Substitutions in a minibinder against a bacterial Smr domain

The starting design was a minibinder of 74 residues, with three helices contributing to its interface with a bacterial Smr domain-containing protein. All structures and outcomes here were computed rather than measured, so every statement about binding is a prediction.

Target: MVKIINLEAGMPTVEQAQVRLLSEIRRARAERATAVKIIHGYGSSGVGGKLRTAMRSYLAQLRRGGKVGCYVAGEDWSVFHSEARELLSSCPELKRDRDLELGNPGITIALL

Starting design: SDEELEELHEEAKELFRKYVKKAKKKGSMKKSEKMRLLRKFQKIARIAKKRGNDKIIEQAIAAMIFVVEEFGDN

Predicted structure:
Amino acid sequence: MVKIINLEAGMPTVEQAQVRLLSEIRRARAERATAVKIIHGYGSSGVGGKLRTAMRSYLAQLRRGGKVGCYVAGEDWSVFHSEARELLSSCPELKRDRDLELGNPGITIALL
Amino acid sequence: SDEELEELHEEAKELFRKYVKKAKKKGSMKKSEKMRLLRKFQKIARIAKKRGNDKIIEQAIAAMIFVVEEFGDN
């Protein structure tokens, strides 16, 4: 099962988005999701790519803490990228993801 | 040469992205486009195998599997 986490909704601050991301990951794990598709955006009036940068940095911290497995930036969400292939192997449902191969910089895919 | 293999692979990846993007927009991929991708990556895999380039072999096979699984309905 893949859970979609929309962090862009409500125009949150970075701190609000970090709290929400961790909470949503915990909920997704409790629901036995295999992966999460995180929507953080990449450009906007007012914030630019700050949410994207912050959420990917936070995901790196969460991975070091064992809270997530591998993750792939939407720019690299392609069968040509080794970590994307690991995600696709671990969660075959992702093969039908609408953003696969499209280079959507507003998402990040993470294995739980 | 290894440089020629890398150039062929990059060209094939660019074509793959173009056809996949088009196919997602239209809902299907043309048979001629599918066959062109499959032939290009088969050639690349063959050359990469002769040169011992495991990374390119893996990527070429992954591209062919993706085309067959997602657009190989005919």
């Amino acid at each position: 099962m893949v859970k979609i986490i929309n962090l862009e909704a409500g125009m949150p601050t970075v701190e609000q988005a970090q709290v929400r991301l961790l909470s949503e990951i915990r909920r997704a794990r409790a629901e036995r999701a295999t992966a999460v598709k995180i929507i953080h955006g990449y450009g906007s009036s007012g914030v630019g790519g700050k949410l994207r940068t912050a959420m990917r940095s936070y995901l790196a911290q969460l991975r070091r803490g064992g809270k997530v497995g591998c993750y792939v930036a939407g720019e690299d969400w392609s069968v040509f990228h080794s970590e994307a292939r690991e995600l696709l192997s671990s969660c075959p449902e992702l093969k039908r993801d609408r953003d696969l191969e499209l280079g959507n910089p507003g998402i990040t895919i993470a294995l739980l | 040469s290894d440089e020629e293999l890398e150039e062929l692979h990059e060209e094939a990846k660019e074509l793959f992205r173009k056809y996949v993007k088009k196919a997602k927009k239209k809902g299907s991929m043309k048979k001629s486009e599918k066959m062109r991708l499959l032939r290009k990556f088969q050639k690349i895999a063959r050359i990469a195998k002769k040169r011992g380039n495991d990374k390119i072999i893996e990527q070429a096979i992954a591209a062919m599997i993706f085309v067959v699984e997602e657009f190989g309905d005919n």

The binder sat on a site made mostly of loops. Its K13, F16, F41, Q59 and A63 surrounded target F80, while F66 lay against target V79 and L100. On helix 1, V20 and K21 met target E101 and L102, and K24 hydrogen-bonded to the backbone of target D97 and L100. On helix 3, E58 and E69 formed salt bridges with the target's helical residues R85 and K95, and E70 also rested against K95.

Each step made substitutions in the parent, the best design up to that point, and was compared with it. Residues numbered 79 or higher always belong to the target, and lower numbers to the binder.

Step 1, F41Y+F66Y, was predicted to bind far more weakly. Both rings kept their partners, Y66 also reached target E101, and Q59 gained a hydrogen bond to the backbone of F80. These contacts did not explain the loss, though a hydroxyl can be costly to bury among nonpolar groups.

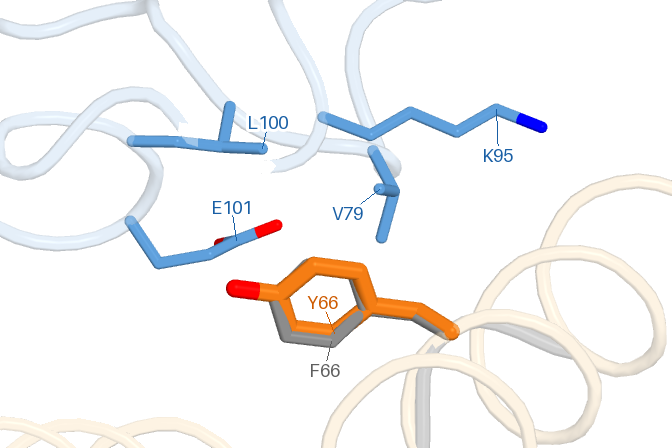
F66Y beside target V79, K95, L100 and E101, with the old side chain in gray, the new one in orange and target residues in blue. These views use one predicted model apiece and draw its polar contacts as dashes; only those that persist from model to model count as bonds in the text.

In step 2, K24Y+F41Y gave a large predicted loss. The variant could not be placed reliably on the target. Tyrosine lacks the flexible, charged tip with which K24 had bonded to the target backbone, but either substitution could have been responsible.

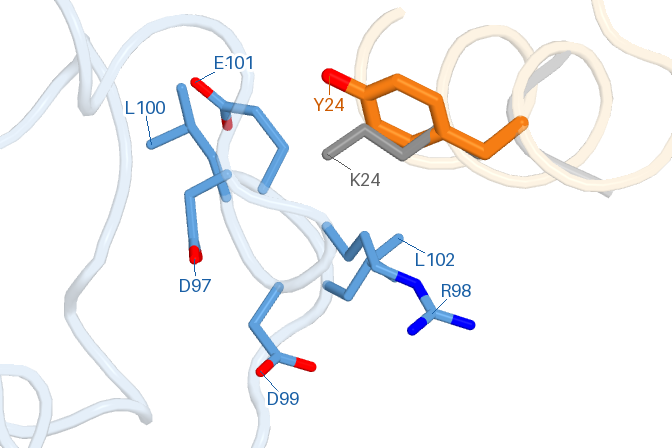
K24Y near target residues D97 to L102, with the variant overlaid on the parent's pose.

Step 3, F16M+F41H+E58K+E70D, was expected to be a weaker binder. M16 kept target F80 but lost V79 and E101, while H41 stayed against F80. K58 replaced a salt bridge with a like charge near R85, and the shorter D70 only grazed K95. New contacts from K24 and Q59 apparently did not compensate.

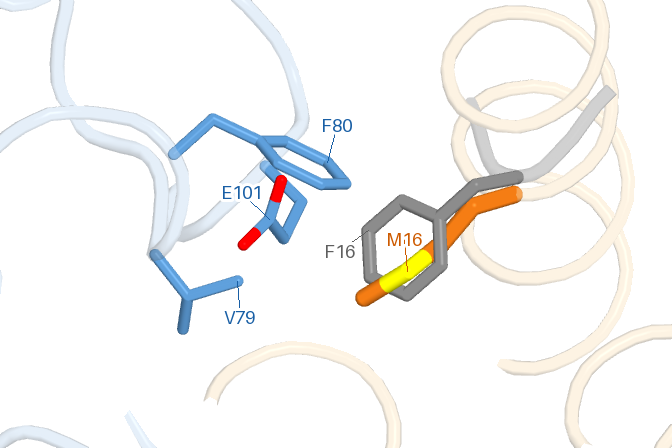
F16M with target V79, F80 and E101.

K24S, alone in step 4, was expected to hurt badly. No dependable pose remained. Serine is probably too short to reach the backbone of target D97 and L100, and this single substitution suggested that the lysine anchored the interface.

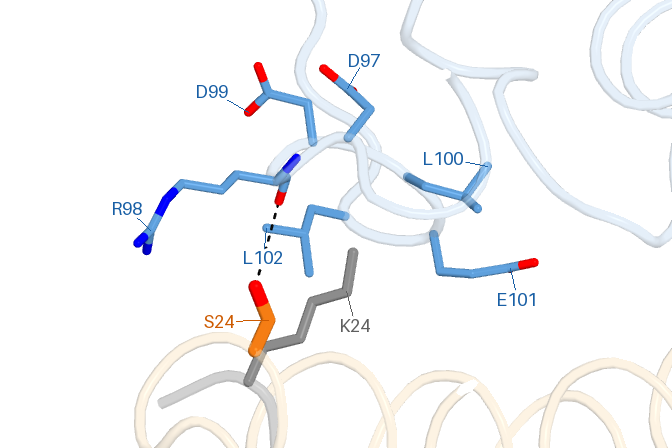
K24S beside the target loop from D97 to L102.

Step 5 made E70M, which was predicted to bind more tightly. The glutamate had rested against target K95 without forming a salt bridge. Methionine kept that contact and added R96, plausibly because a flexible, nonpolar side chain suits the hydrocarbon stems of lysine and arginine. This variant became the parent.

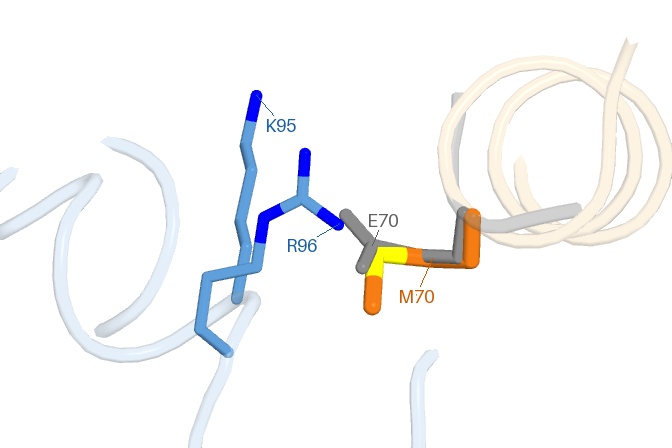
E70M with target K95 and R96.

For V20P+F41Y in step 6, the predicted loss was large. The binder took a different pose, with V20's contact to target E101 and F41's to F80 both gone. Proline may have distorted helix 1, although F41Y had also appeared in earlier losses.

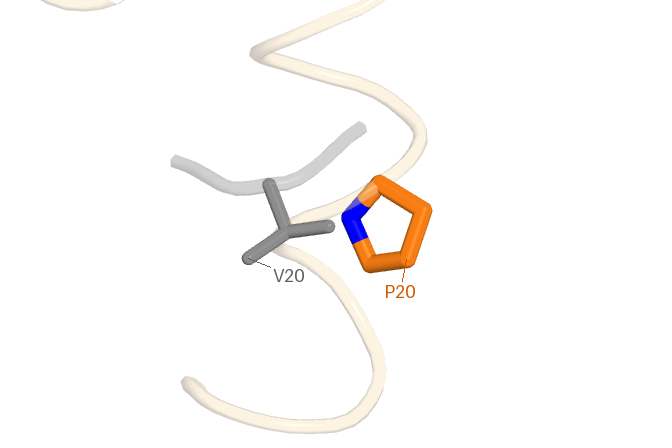
V20P with the parent overlaid on the variant's pose, where no target residue is close enough to draw.

Step 7, F16Y+F66Y, was expected to be a stronger binder. Y16 gave up target V79 but stayed against F80 and E101, and it added a hydrogen bond to E101, a natural partner for a hydroxyl. Y66 touched V79, L100 and E101, as the parent's phenylalanine had. The new bond was a plausible source of the gain, though neither substitution was tested alone. Both were carried forward, which made F41Y the likelier problem in step 1.

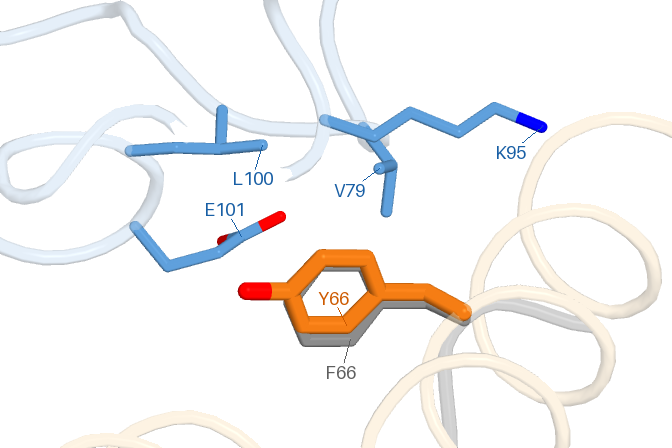
F66Y among target V79, K95, L100 and E101.

F41I+A62I, in step 8, was predicted to bind much more weakly. I41 lost target F80. On helix 3, the bulkier I62 kept V79 and reached R85, while Y66 lost V79 and Y16 picked it up. The missing aromatic ring, crowding around V79, or both may have been the cause.

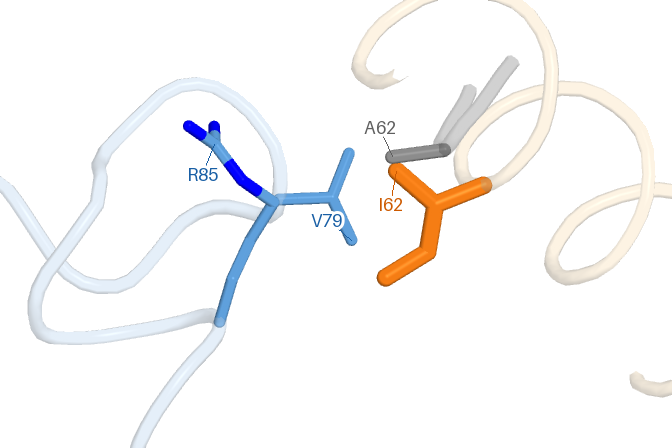
A62I with target V79 and R85.

Step 9, R17K+K34R+K55S+D73N, was expected to help. R17 had only brushed target F80, and none of the four new residues held a consistent contact with the target, so the interface offered no explanation. All four passed into the new parent.

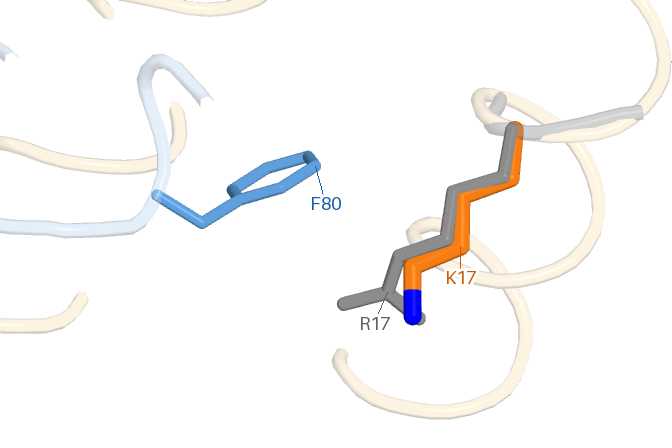
R17K with target F80.

Step 10, K24N+F41L+Y66Q+E69D, brought a large predicted loss. The binder moved to another pose, and positions 24, 41 and 66 all lost their partners. D69 still formed a salt bridge with target K95, but that charge pair evidently could not hold the original arrangement without the lysine and the two rings.

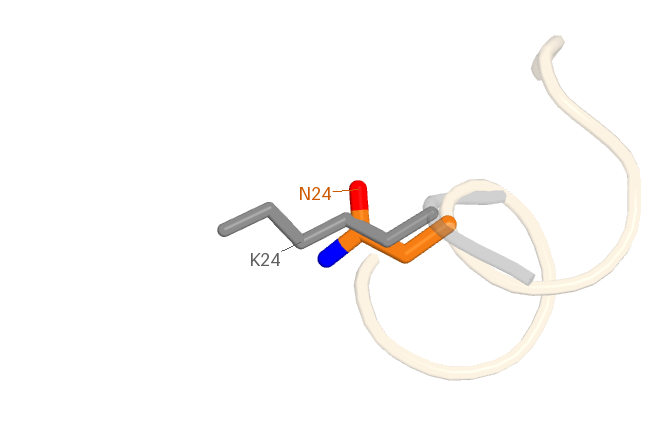
K24N with the parent superimposed on the variant's pose and no target residue within drawing range.

With K13R+E58P+Y66F+E69S in step 11, predicted binding was about unchanged. R13 still lay against target F80, and F66 kept the tyrosine's partners. The salt bridges to R85 and K95 both disappeared, suggesting that they contributed little, perhaps because water competes for such charge pairs. The parent was retained.

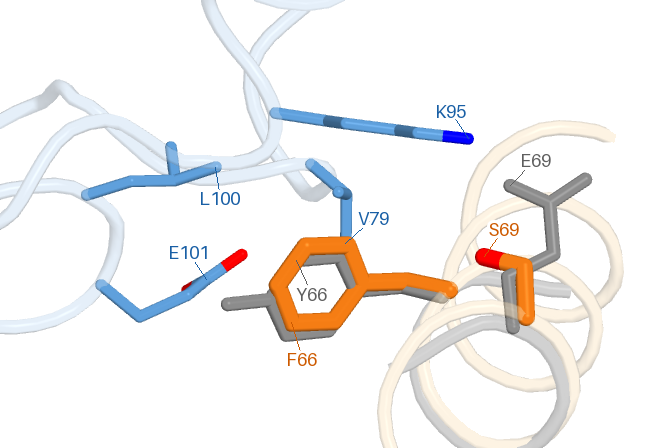
Y66F and E69S with target V79, K95, L100 and E101.

Step 12, Y16F+K24R, was expected to be a far weaker binder. The pose shifted, both positions came away from the target, and V20, A62 and Y66 each lost a contact. Phenylalanine at 16 had supported the starting pose, so suspicion fell mainly on R24. Its broad guanidinium group may not have fitted where lysine's compact amine did, despite carrying the same charge.

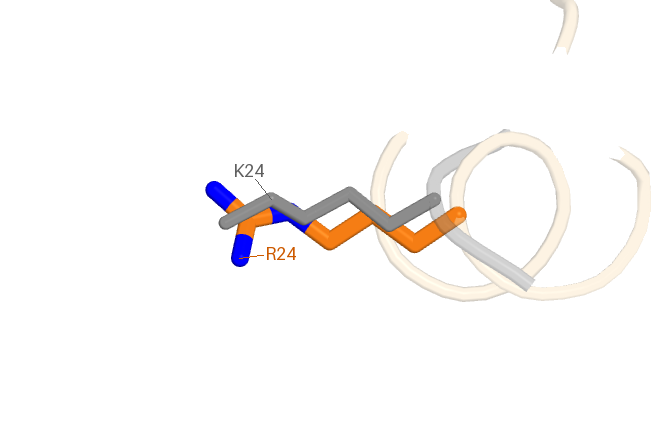
K24R with the parent overlaid on the variant's pose, without any target residue near enough to show.

In step 13, Y16R+K24L+Q59H+A62S was predicted to bind far more weakly. Leucine's side chain cannot donate hydrogen bonds, and arginine removed an aromatic neighbor of target F80. The binder settled elsewhere, with positions 16, 24 and 59 out of contact and S62 hydrogen-bonded to K95 instead of lying against V79 and R85.

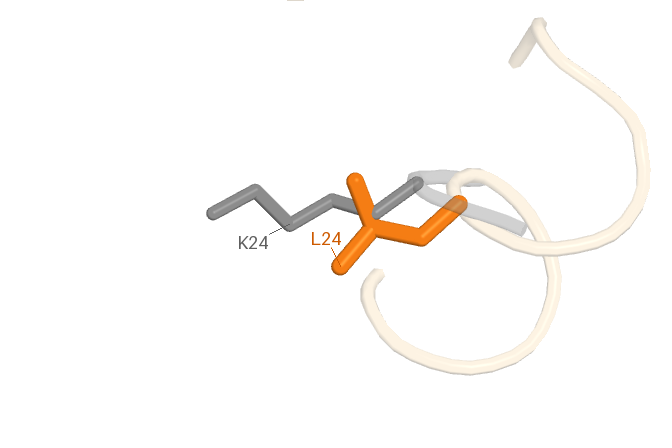
K24L with the parent laid over the variant's pose and no target residue close enough to appear.

K21Y+E58A+Q59M+Y66V, in step 14, was expected to hurt considerably. Y21 kept target L102 and M59 touched F80 and R85, but A58 lost the salt bridge, V66 fell short of E101, and A63 left F80. Small gains at Y16, K17 and K24 did not offset this. Since the E58 bridge had seemed dispensable, losing the ring at 66 was one plausible cause.

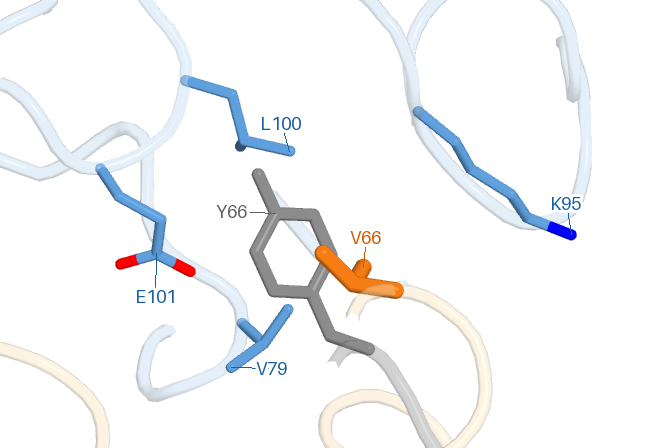
Y66V with target V79, K95, L100 and E101.

Step 15, K13G+Q59M+A62G+Y66F, gave a large predicted loss. The pose changed and all four positions lost their contacts. Phenylalanine at 66 had been tolerated before, whereas the glycines removed side chains facing target F80 and V79 and may have loosened two helices. Q59M could also have contributed.

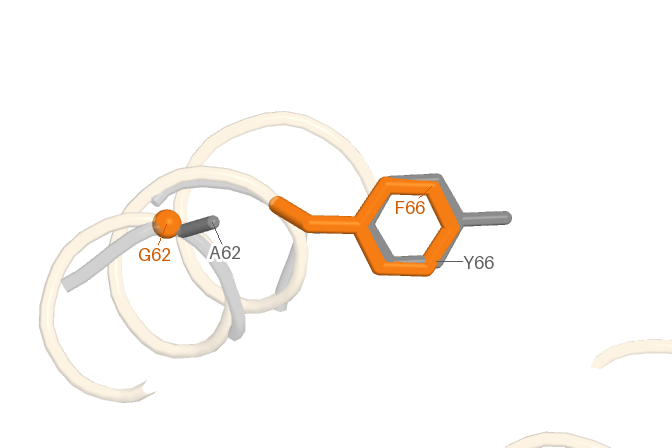
Y66F and A62G with the parent overlaid on the variant's pose, where no target residue is near enough to draw.

Step 16, H9L+V20Y+K24H+E58W, was expected to be a much weaker binder. Y20 spread across target L100, E101 and L102 and hydrogen-bonded to the L100 backbone, while Y66 traded E101 for a bond to the K95 backbone. However, H24 lost both of the lysine's hydrogen bonds, W58 only skimmed R85, and L9 made no lasting contact. The added contacts apparently could not replace K24.

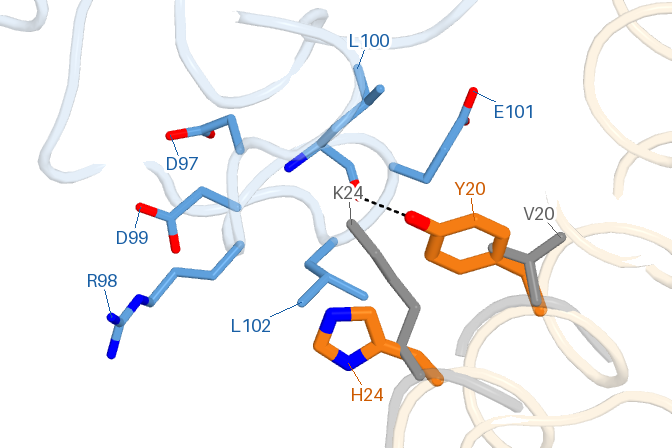
K24H and V20Y along target residues D97 to L102.

In step 17, K13A+F41M+E58S+A62R was predicted to bind far more weakly. The variant had no trustworthy placement, so its contacts could not be read. Two neighbors of target F80 had been altered, and a large positive side chain replaced an alanine beside V79 and the positive R85, any of which could have mattered.

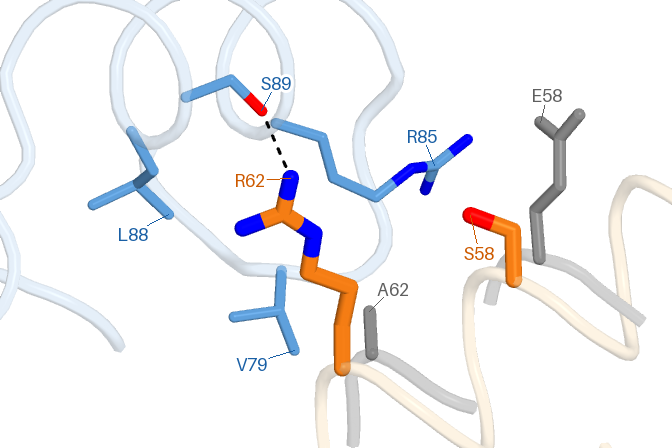
A62R and E58S with target V79, R85, L88 and S89.

The best design overall came from step 9 and carried F16Y+R17K+K34R+K55S+F66Y+E70M+D73N. It was predicted to bind far more tightly than the start, and its interface was modeled with confidence.

Final design: SDEELEELHEEAKELYKKYVKKAKKKGSMKKSERMRLLRKFQKIARIAKKRGNDSIIEQAIAAMIYVVEMFGNN

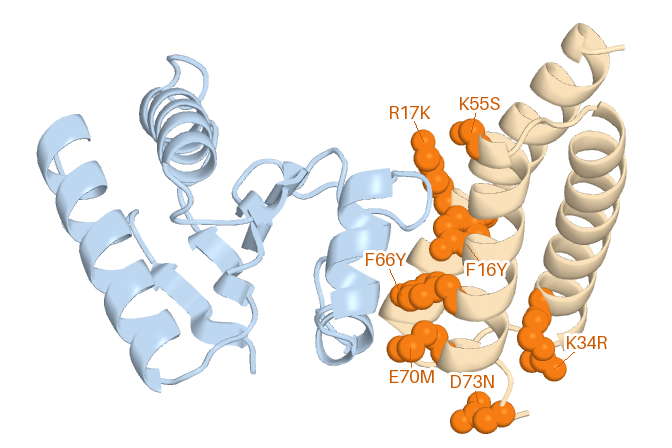
The final complex, with the target in pale blue, the binder in pale orange and side chains that differ from the start as orange spheres.

Against this target, the predictions favored above all a lysine at binder position 24, reaching the backbone of target D97 and L100. Every variant that replaced it suffered a large predicted loss, even with arginine. They also favored aromatic rings around target V79, F80, L100 and E101: phenylalanine at 41, tyrosine at 16 to hydrogen-bond with E101, and either ring at 66. Every variant lacking F41 was predicted to be weaker, although that position was never changed alone.

At the edge of the site, methionine at 70 suited target K95 and R96, while the salt bridges from 58 and 69 appeared optional. Alanine at 62 and valine at 20 looked safest left in place. The predictions argued against bulk beside target V79, glycine in the contacting helices and proline in helix 1, though those lessons came from combined substitutions.